The target is the VPS9 domain of human ankyrin repeat domain-containing protein 27: ASEDAAFNKITRSLQDLQQKDIGVKPEFSFNIPRAKRELAQLNKCTSPQQKLVCLRKVVQLITQSPSQRVNLETMCADDLLSVLLYLLVKTEIPNWMANLSYIKNFRFSSLAKDELGYCLTSFEAAIEYIRQGSLSAKP

The starting design is a 67-residue minibinder: QRPIRFEPILRFRVRPGSRAEELARIFAAVFRRRGWIVRVERRPDADDDAADGDDSTIILTLRSYAN

Predicted complex (target, then binder):
């Protein structure tokens, strides 16, 4: 509804965003096309559980090393989040707030699985960062 | 060693001009709203006396309640 319209206005104003502008390092850009394709399937998921699995897979793709030689301990949360923020702007999903509300009303009140809740909450936090206008502000 | 359960650790590198402090603050607030116990620590990065004296890392430790 109106919350989605407001969010979409912000992301549309950022459509010229490049990976370098947000600090996406080249070693983390390898999986971006796969993660974007997975995220684009969100509205084809027909249940809250399917949507949670979709979000977890996106996070897994972002955190997955492009080779098995990359040490995951060297990956800072900043690097993960730069990719996540890029995906949120570049993947056109018109109803993010409705999707979040749908999943939260089903899952969060009965949550016993910390990994899925972690992934959902990470998306929620990244969306809040965008909603506050933080990507539109100049450094 | 044990699989990761209920204790994710997020590291945010604070550098001049970075968004790390704002990101860490928003993440901590949103996770706390969802019922996570969030401990926030800040550690200097450099142990050299002349390196990057302003650089630091913000560390968020996320815990659920025991069961």

The target site is mostly helical, combining Ala77, Leu81, Tyr118 and Tyr129 with charged residues such as Asp78, Lys104 and Glu124. All structures and binding effects here are computed, not measured. Each variant is made from, and compared with, the best design so far, called the reference.

## Variant 1

Problem: What does F27Y, adding a hydroxyl in the binder's helix, do?

Solution: Predicted affinity decreases. Phe27 rests against target Leu81, Ser122 and Ala125. Tyrosine hydrogen-bonds to target Tyr118 and Ser122 but leaves Ala125, and binder Phe12 loses target Leu81. The new bonds may not repay the disturbed packing.

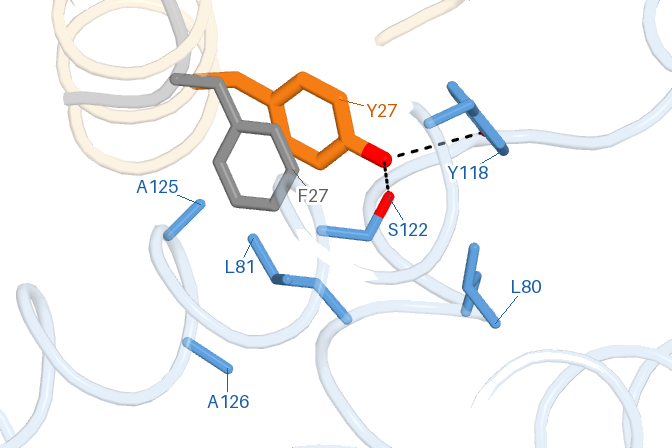
F27Y near target Leu81, Tyr118 and Ser122, with the old side chain gray, the new orange and target residues blue. Dashes in these pictures mark polar contacts in a single prediction; the description keeps to bonds found in a majority of the models.

## Variant 2

Problem: How does F6R, in the binder's opening loop, fare?

Solution: Computed binding goes down sharply. Phe6 lies against target Asp114, whereas arginine only grazes target Glu73. Binder Pro8 also loses target Tyr118, suggesting that the ring holds this loop in place.

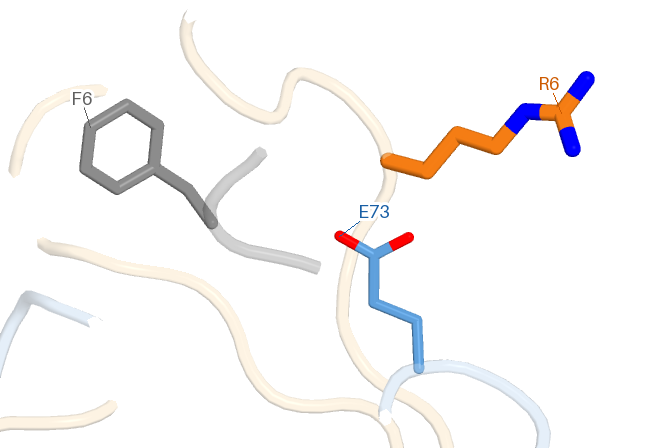
F6R near target Glu73, with the old binder overlaid on the new pose.

## Variant 3

Problem: What follows from the helix pair I26V/F27Y?

Solution: It is expected to hurt. Valine keeps target Glu128 but loses Tyr129 and Gln132, while Tyr27 packs without a hydrogen bond. The backbone bond to target Ala77 passes from binder Arg11 to Ile9, suggesting a slipped strand.

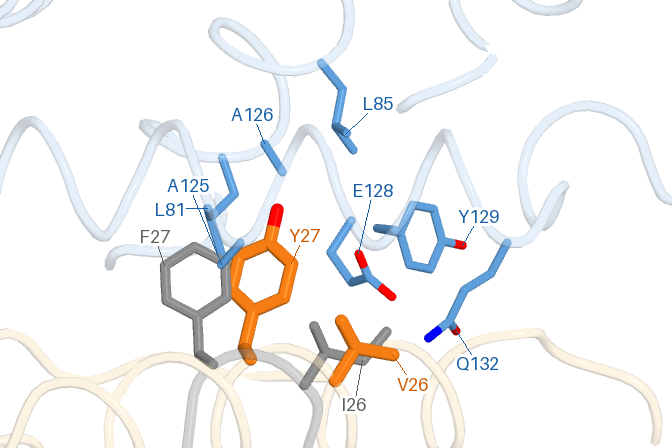
I26V/F27Y near target Leu81, Glu128 and Tyr129.

## Variant 4

Problem: What about I26V/R34D, which includes a charge reversal in the helix?

Solution: Predicted affinity increases, and this becomes the reference. Arg34 pairs with target Glu124 but sits near the positive Lys104. Aspartate forms a salt bridge with Lys104 and a hydrogen bond to target Thr121, though it lies near Glu124. Val26 gives up target Gln132. Removing the arginine plausibly helps, but neither mutation is tested alone.

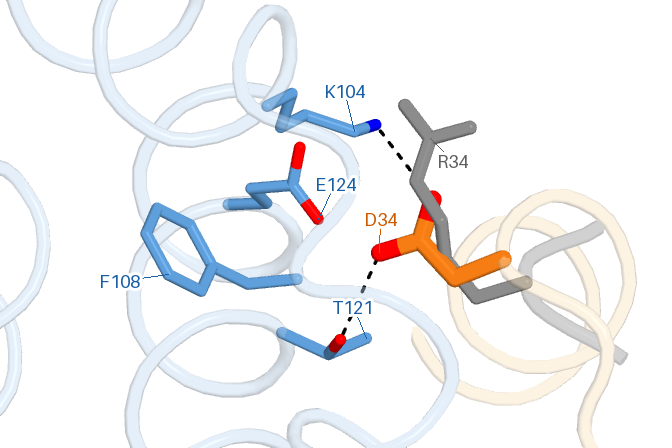
R34D near target Lys104, Thr121 and Glu124.

## Variant 5

Problem: How does the helix respond to F27Y/F31A?

Solution: Computed binding goes up, and both mutations are kept. Phe31 covers target Tyr118, Thr121 and Ser122, while alanine just brushes Thr121. Tyr27 retains target Leu81 and Ala125 and hydrogen-bonds to Ser122. Since F27Y fares worse beside Phe31, shrinking that neighbor one turn away may make room for the hydroxyl.

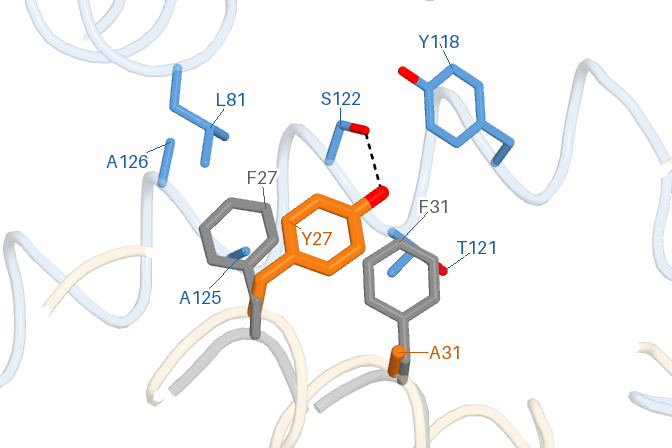
F27Y/F31A near target Tyr118, Thr121 and Ser122.

## Variant 6

Problem: What happens when R11Y/R13N removes two charges from the binder's first strand?

Solution: Predicted affinity holds about level. The hydrogen bonds to target Ala77 and Asp78 survive, although binder position 13 loses target Cys76. Both bonds involve backbone atoms, which probably explains the tolerance.

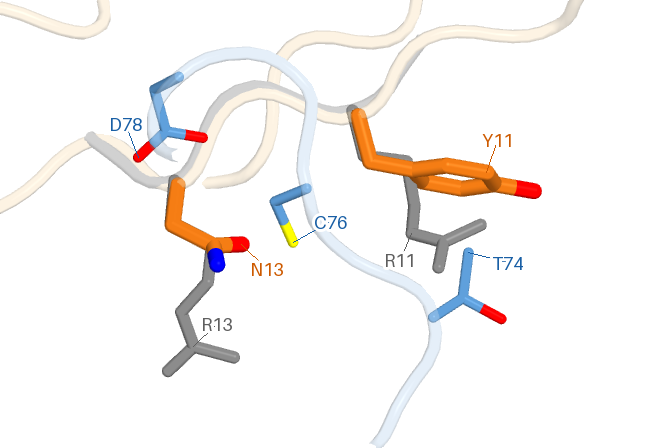
R11Y/R13N near target Thr74, Cys76 and Asp78.

## Variant 7

Problem: What does V26H/W36N do to the helix and following loop?

Solution: Predicted affinity decreases steeply, and the binder cannot be placed reliably. In the reference, Val26 meets target Ala125, Glu128 and Tyr129, and Trp36 meets target Lys113, Tyr118 and Thr121. Polar replacements may undo this packing, but either mutation could be responsible.

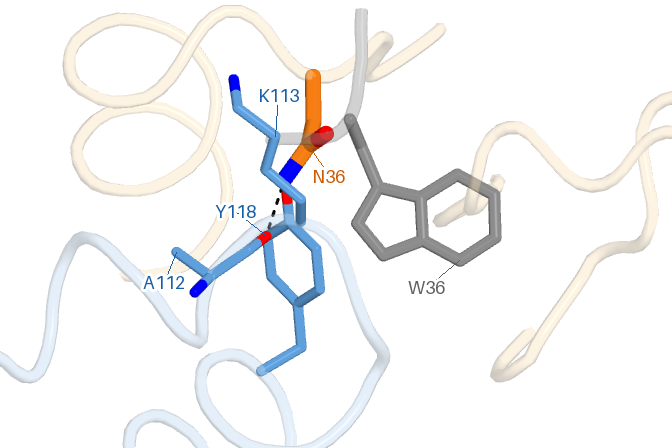
W36N near target Ala112, Lys113 and Tyr118, with the old binder overlaid on the new pose.

## Variant 8

Problem: How does V30Q/W36Q, in the same region, compare?

Solution: It is expected to hurt greatly, and the modelled pose is too uncertain to read. Val30 normally sits against target Glu124, Ala125 and Glu128. Both this variant and the previous one remove binder Trp36, which implicates its broad ring without isolating it.

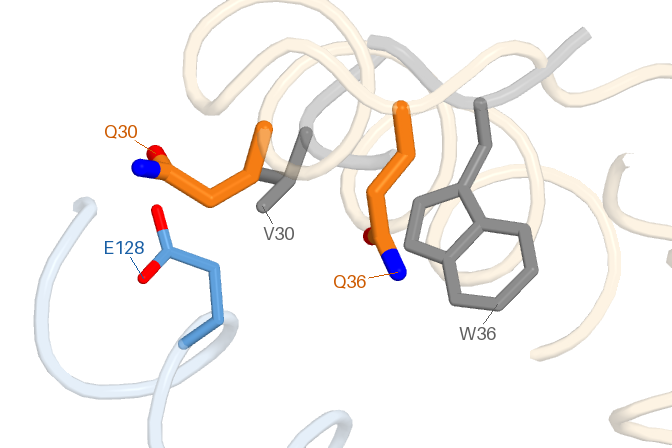
V30Q/W36Q with target Glu128, the old binder overlaid on the new pose.

## Variant 9

Problem: What comes of F6K/L23H, in the opening loop and helix?

Solution: Computed binding goes down. Lysine abandons Phe6's contacts with target Asp114, Glu115 and Tyr118. His23 keeps leucine's target partners, Asp78, Leu81 and Tyr129, and adds a hydrogen bond to Asp78. Given F6R, the lost ring is the likelier cause.

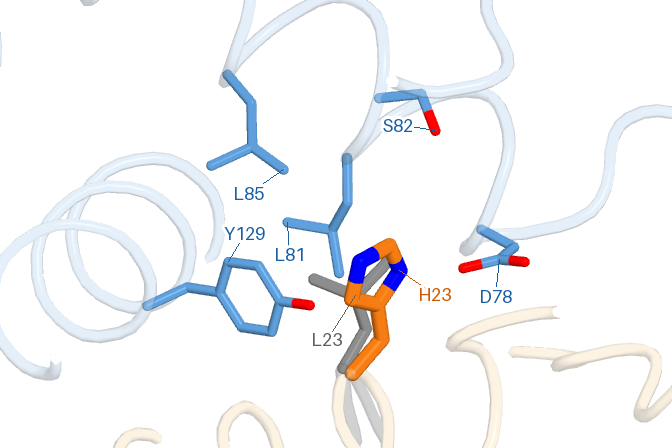
L23H near target Asp78, Leu81 and Tyr129.

## Variant 10

Problem: What is the effect of Q1G/I37A, at the binder's N-terminus and second strand?

Solution: Computed binding is essentially unchanged. Neither position has a lasting contact with the target before or after, so trimming them presumably costs the interface little.

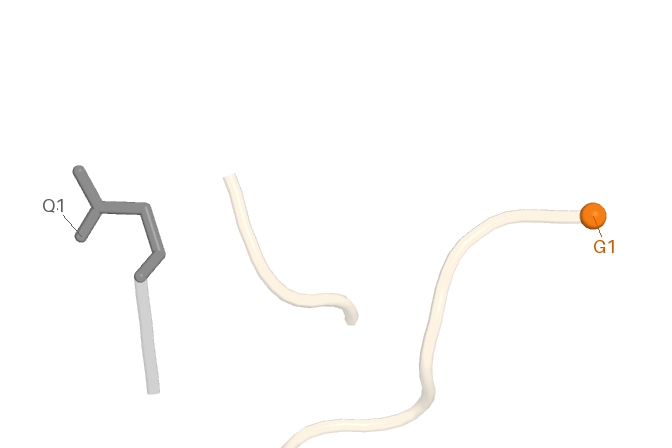
Q1G, with the old binder overlaid on the new pose and no target residue close enough to draw.

## Variant 11

Problem: How does L23W, a larger side chain in the helix, fare?

Solution: Predicted affinity stays about the same. Tryptophan keeps leucine's partners and also reaches target Ser82 and Leu85. However, binder Phe12 loses target Leu81 and binder Arg19 loses target Tyr129, so gains and losses may cancel.

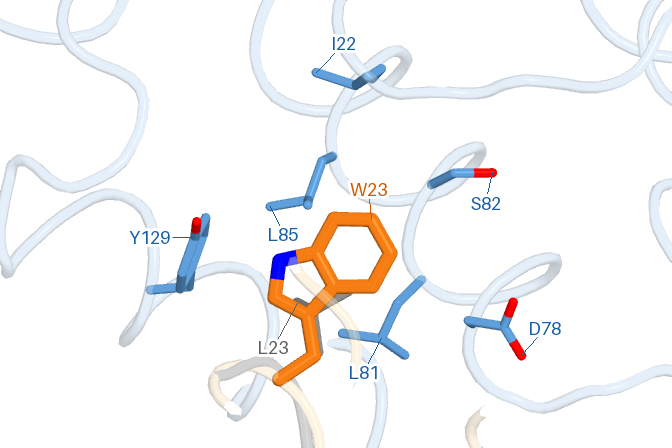
L23W near target Leu81, Ser82 and Leu85.

## Variant 12

Problem: What does the charge reversal R39D do in the second strand?

Solution: It is expected neither to help nor to hurt. Neither side chain steadily touches the target, so charge here probably matters little.

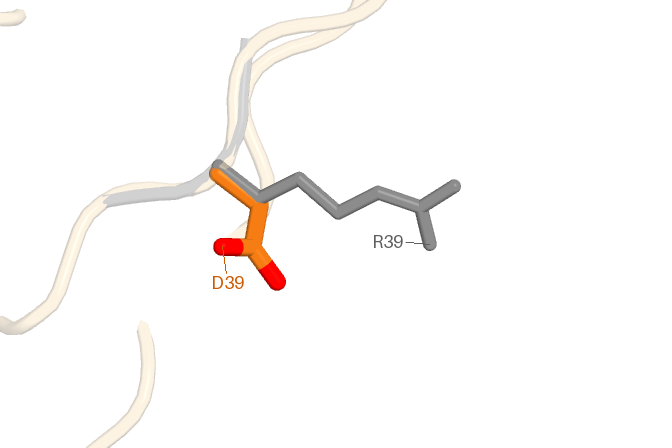
R39D, with no target residue close enough to draw.

## Variant 13

Problem: What about R11W in the first strand?

Solution: Computed binding hardly moves. Tryptophan, like arginine and tyrosine, preserves the backbone bond to target Ala77, again suggesting that the main chain does the work here.

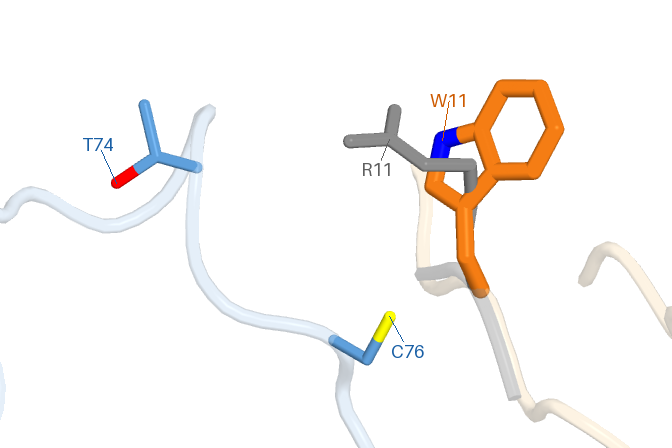
R11W near target Thr74 and Cys76.

## Variant 14

Problem: What happens when Y27F/D34N takes a hydroxyl and a charge from the helix?

Solution: Predicted affinity is similar. Phe27 loses the hydrogen bond to target Ser122 but keeps the packing and adds Tyr118. Asn34 replaces the salt bridge with hydrogen bonds to target Lys104 and Glu124, keeping the one to Thr121. These contacts may compensate.

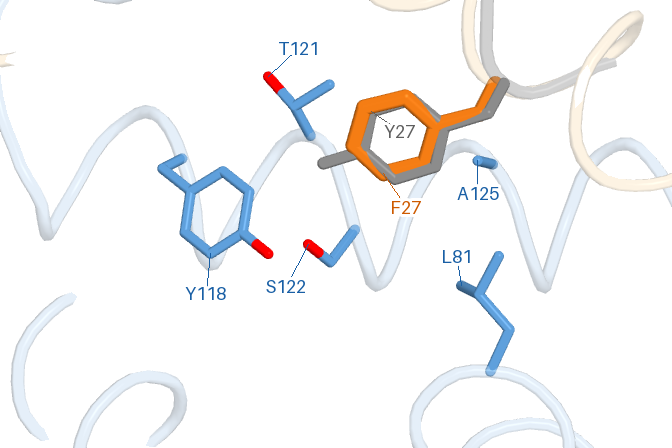
Y27F near target Leu81, Tyr118 and Ser122.

## Variant 15

Problem: How does Y27F/D34L, making both positions nonpolar, compare?

Solution: Computed binding remains about level. Phe27 packs as in the previous variant, and Leu34 rests on target Thr121 and Glu124 without polar bonds. The salt bridge thus seems dispensable, and the earlier gain may owe more to removing Arg34 than to adding an acid.

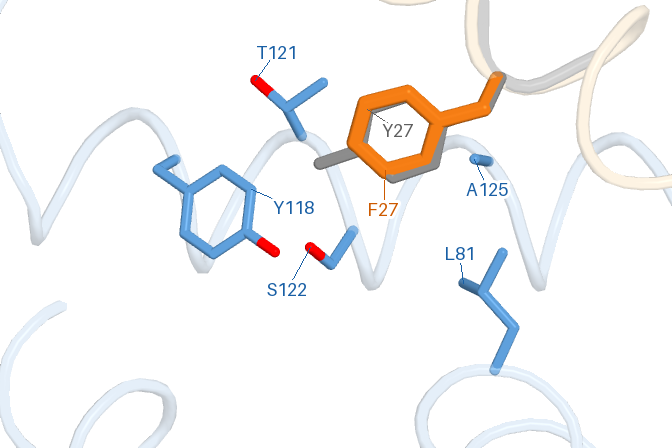
Y27F near target Tyr118, Thr121 and Ala125.

## Variant 16

Problem: What does R5L do in the opening loop?

Solution: Predicted affinity increases slightly, making this the reference. Arg5 has no stable target partner, while leucine lightly touches target Lys113, and binder Ser64 gains a hydrogen bond to that lysine's backbone. Removing a positive charge nearby may help, but these sparse contacts do not settle the cause.

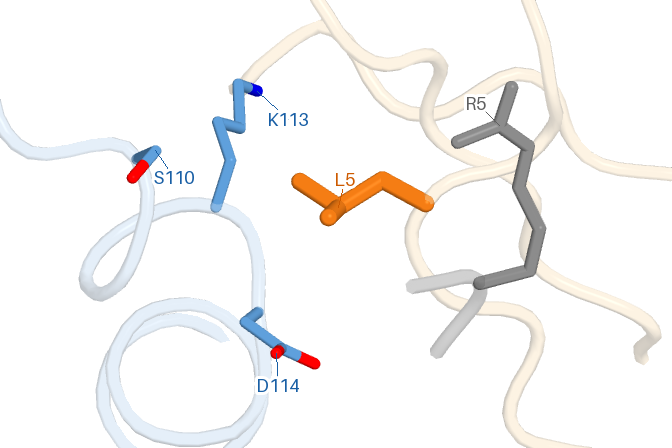
R5L near target Ser110, Lys113 and Asp114.

## What the target wants

The best design carries R5L/I26V/F27Y/F31A/R34D, with a confidently modelled interface and predicted binding far above the start: QRPILFEPILRFRVRPGSRAEELARVYAAVARRDGWIVRVERRPDADDDAADGDDSTIILTLRSYAN

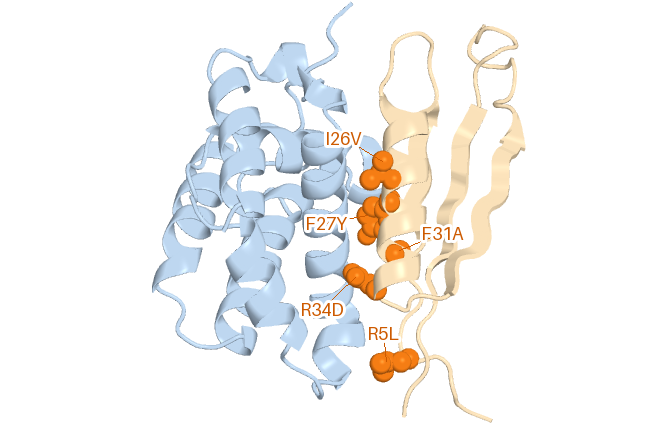
The final complex, with the target pale blue, the binder pale orange and side chains that differ from the start as orange spheres.

The predictions favor aromatic rings at binder positions 6 and 36, both against target Tyr118, which binder Pro8 and Leu10 also touch. The binder's first strand supplies backbone bonds to target Ala77 and Asp78 and accepts varied side chains at 11 and 13, while Phe12 packs against target Leu81.

Along the binder's helix, they favor nonpolar packing: leucine or tryptophan at 23, valine at 26 and 30, and an aromatic ring at 27, with a small residue at 31 if that ring is tyrosine. Position 34 can be acidic, neutral polar or nonpolar.

The models argue against arginine beside target Lys104, a positive residue in place of binder Phe6, and polar replacements of binder Trp36 together with Val26 or Val30.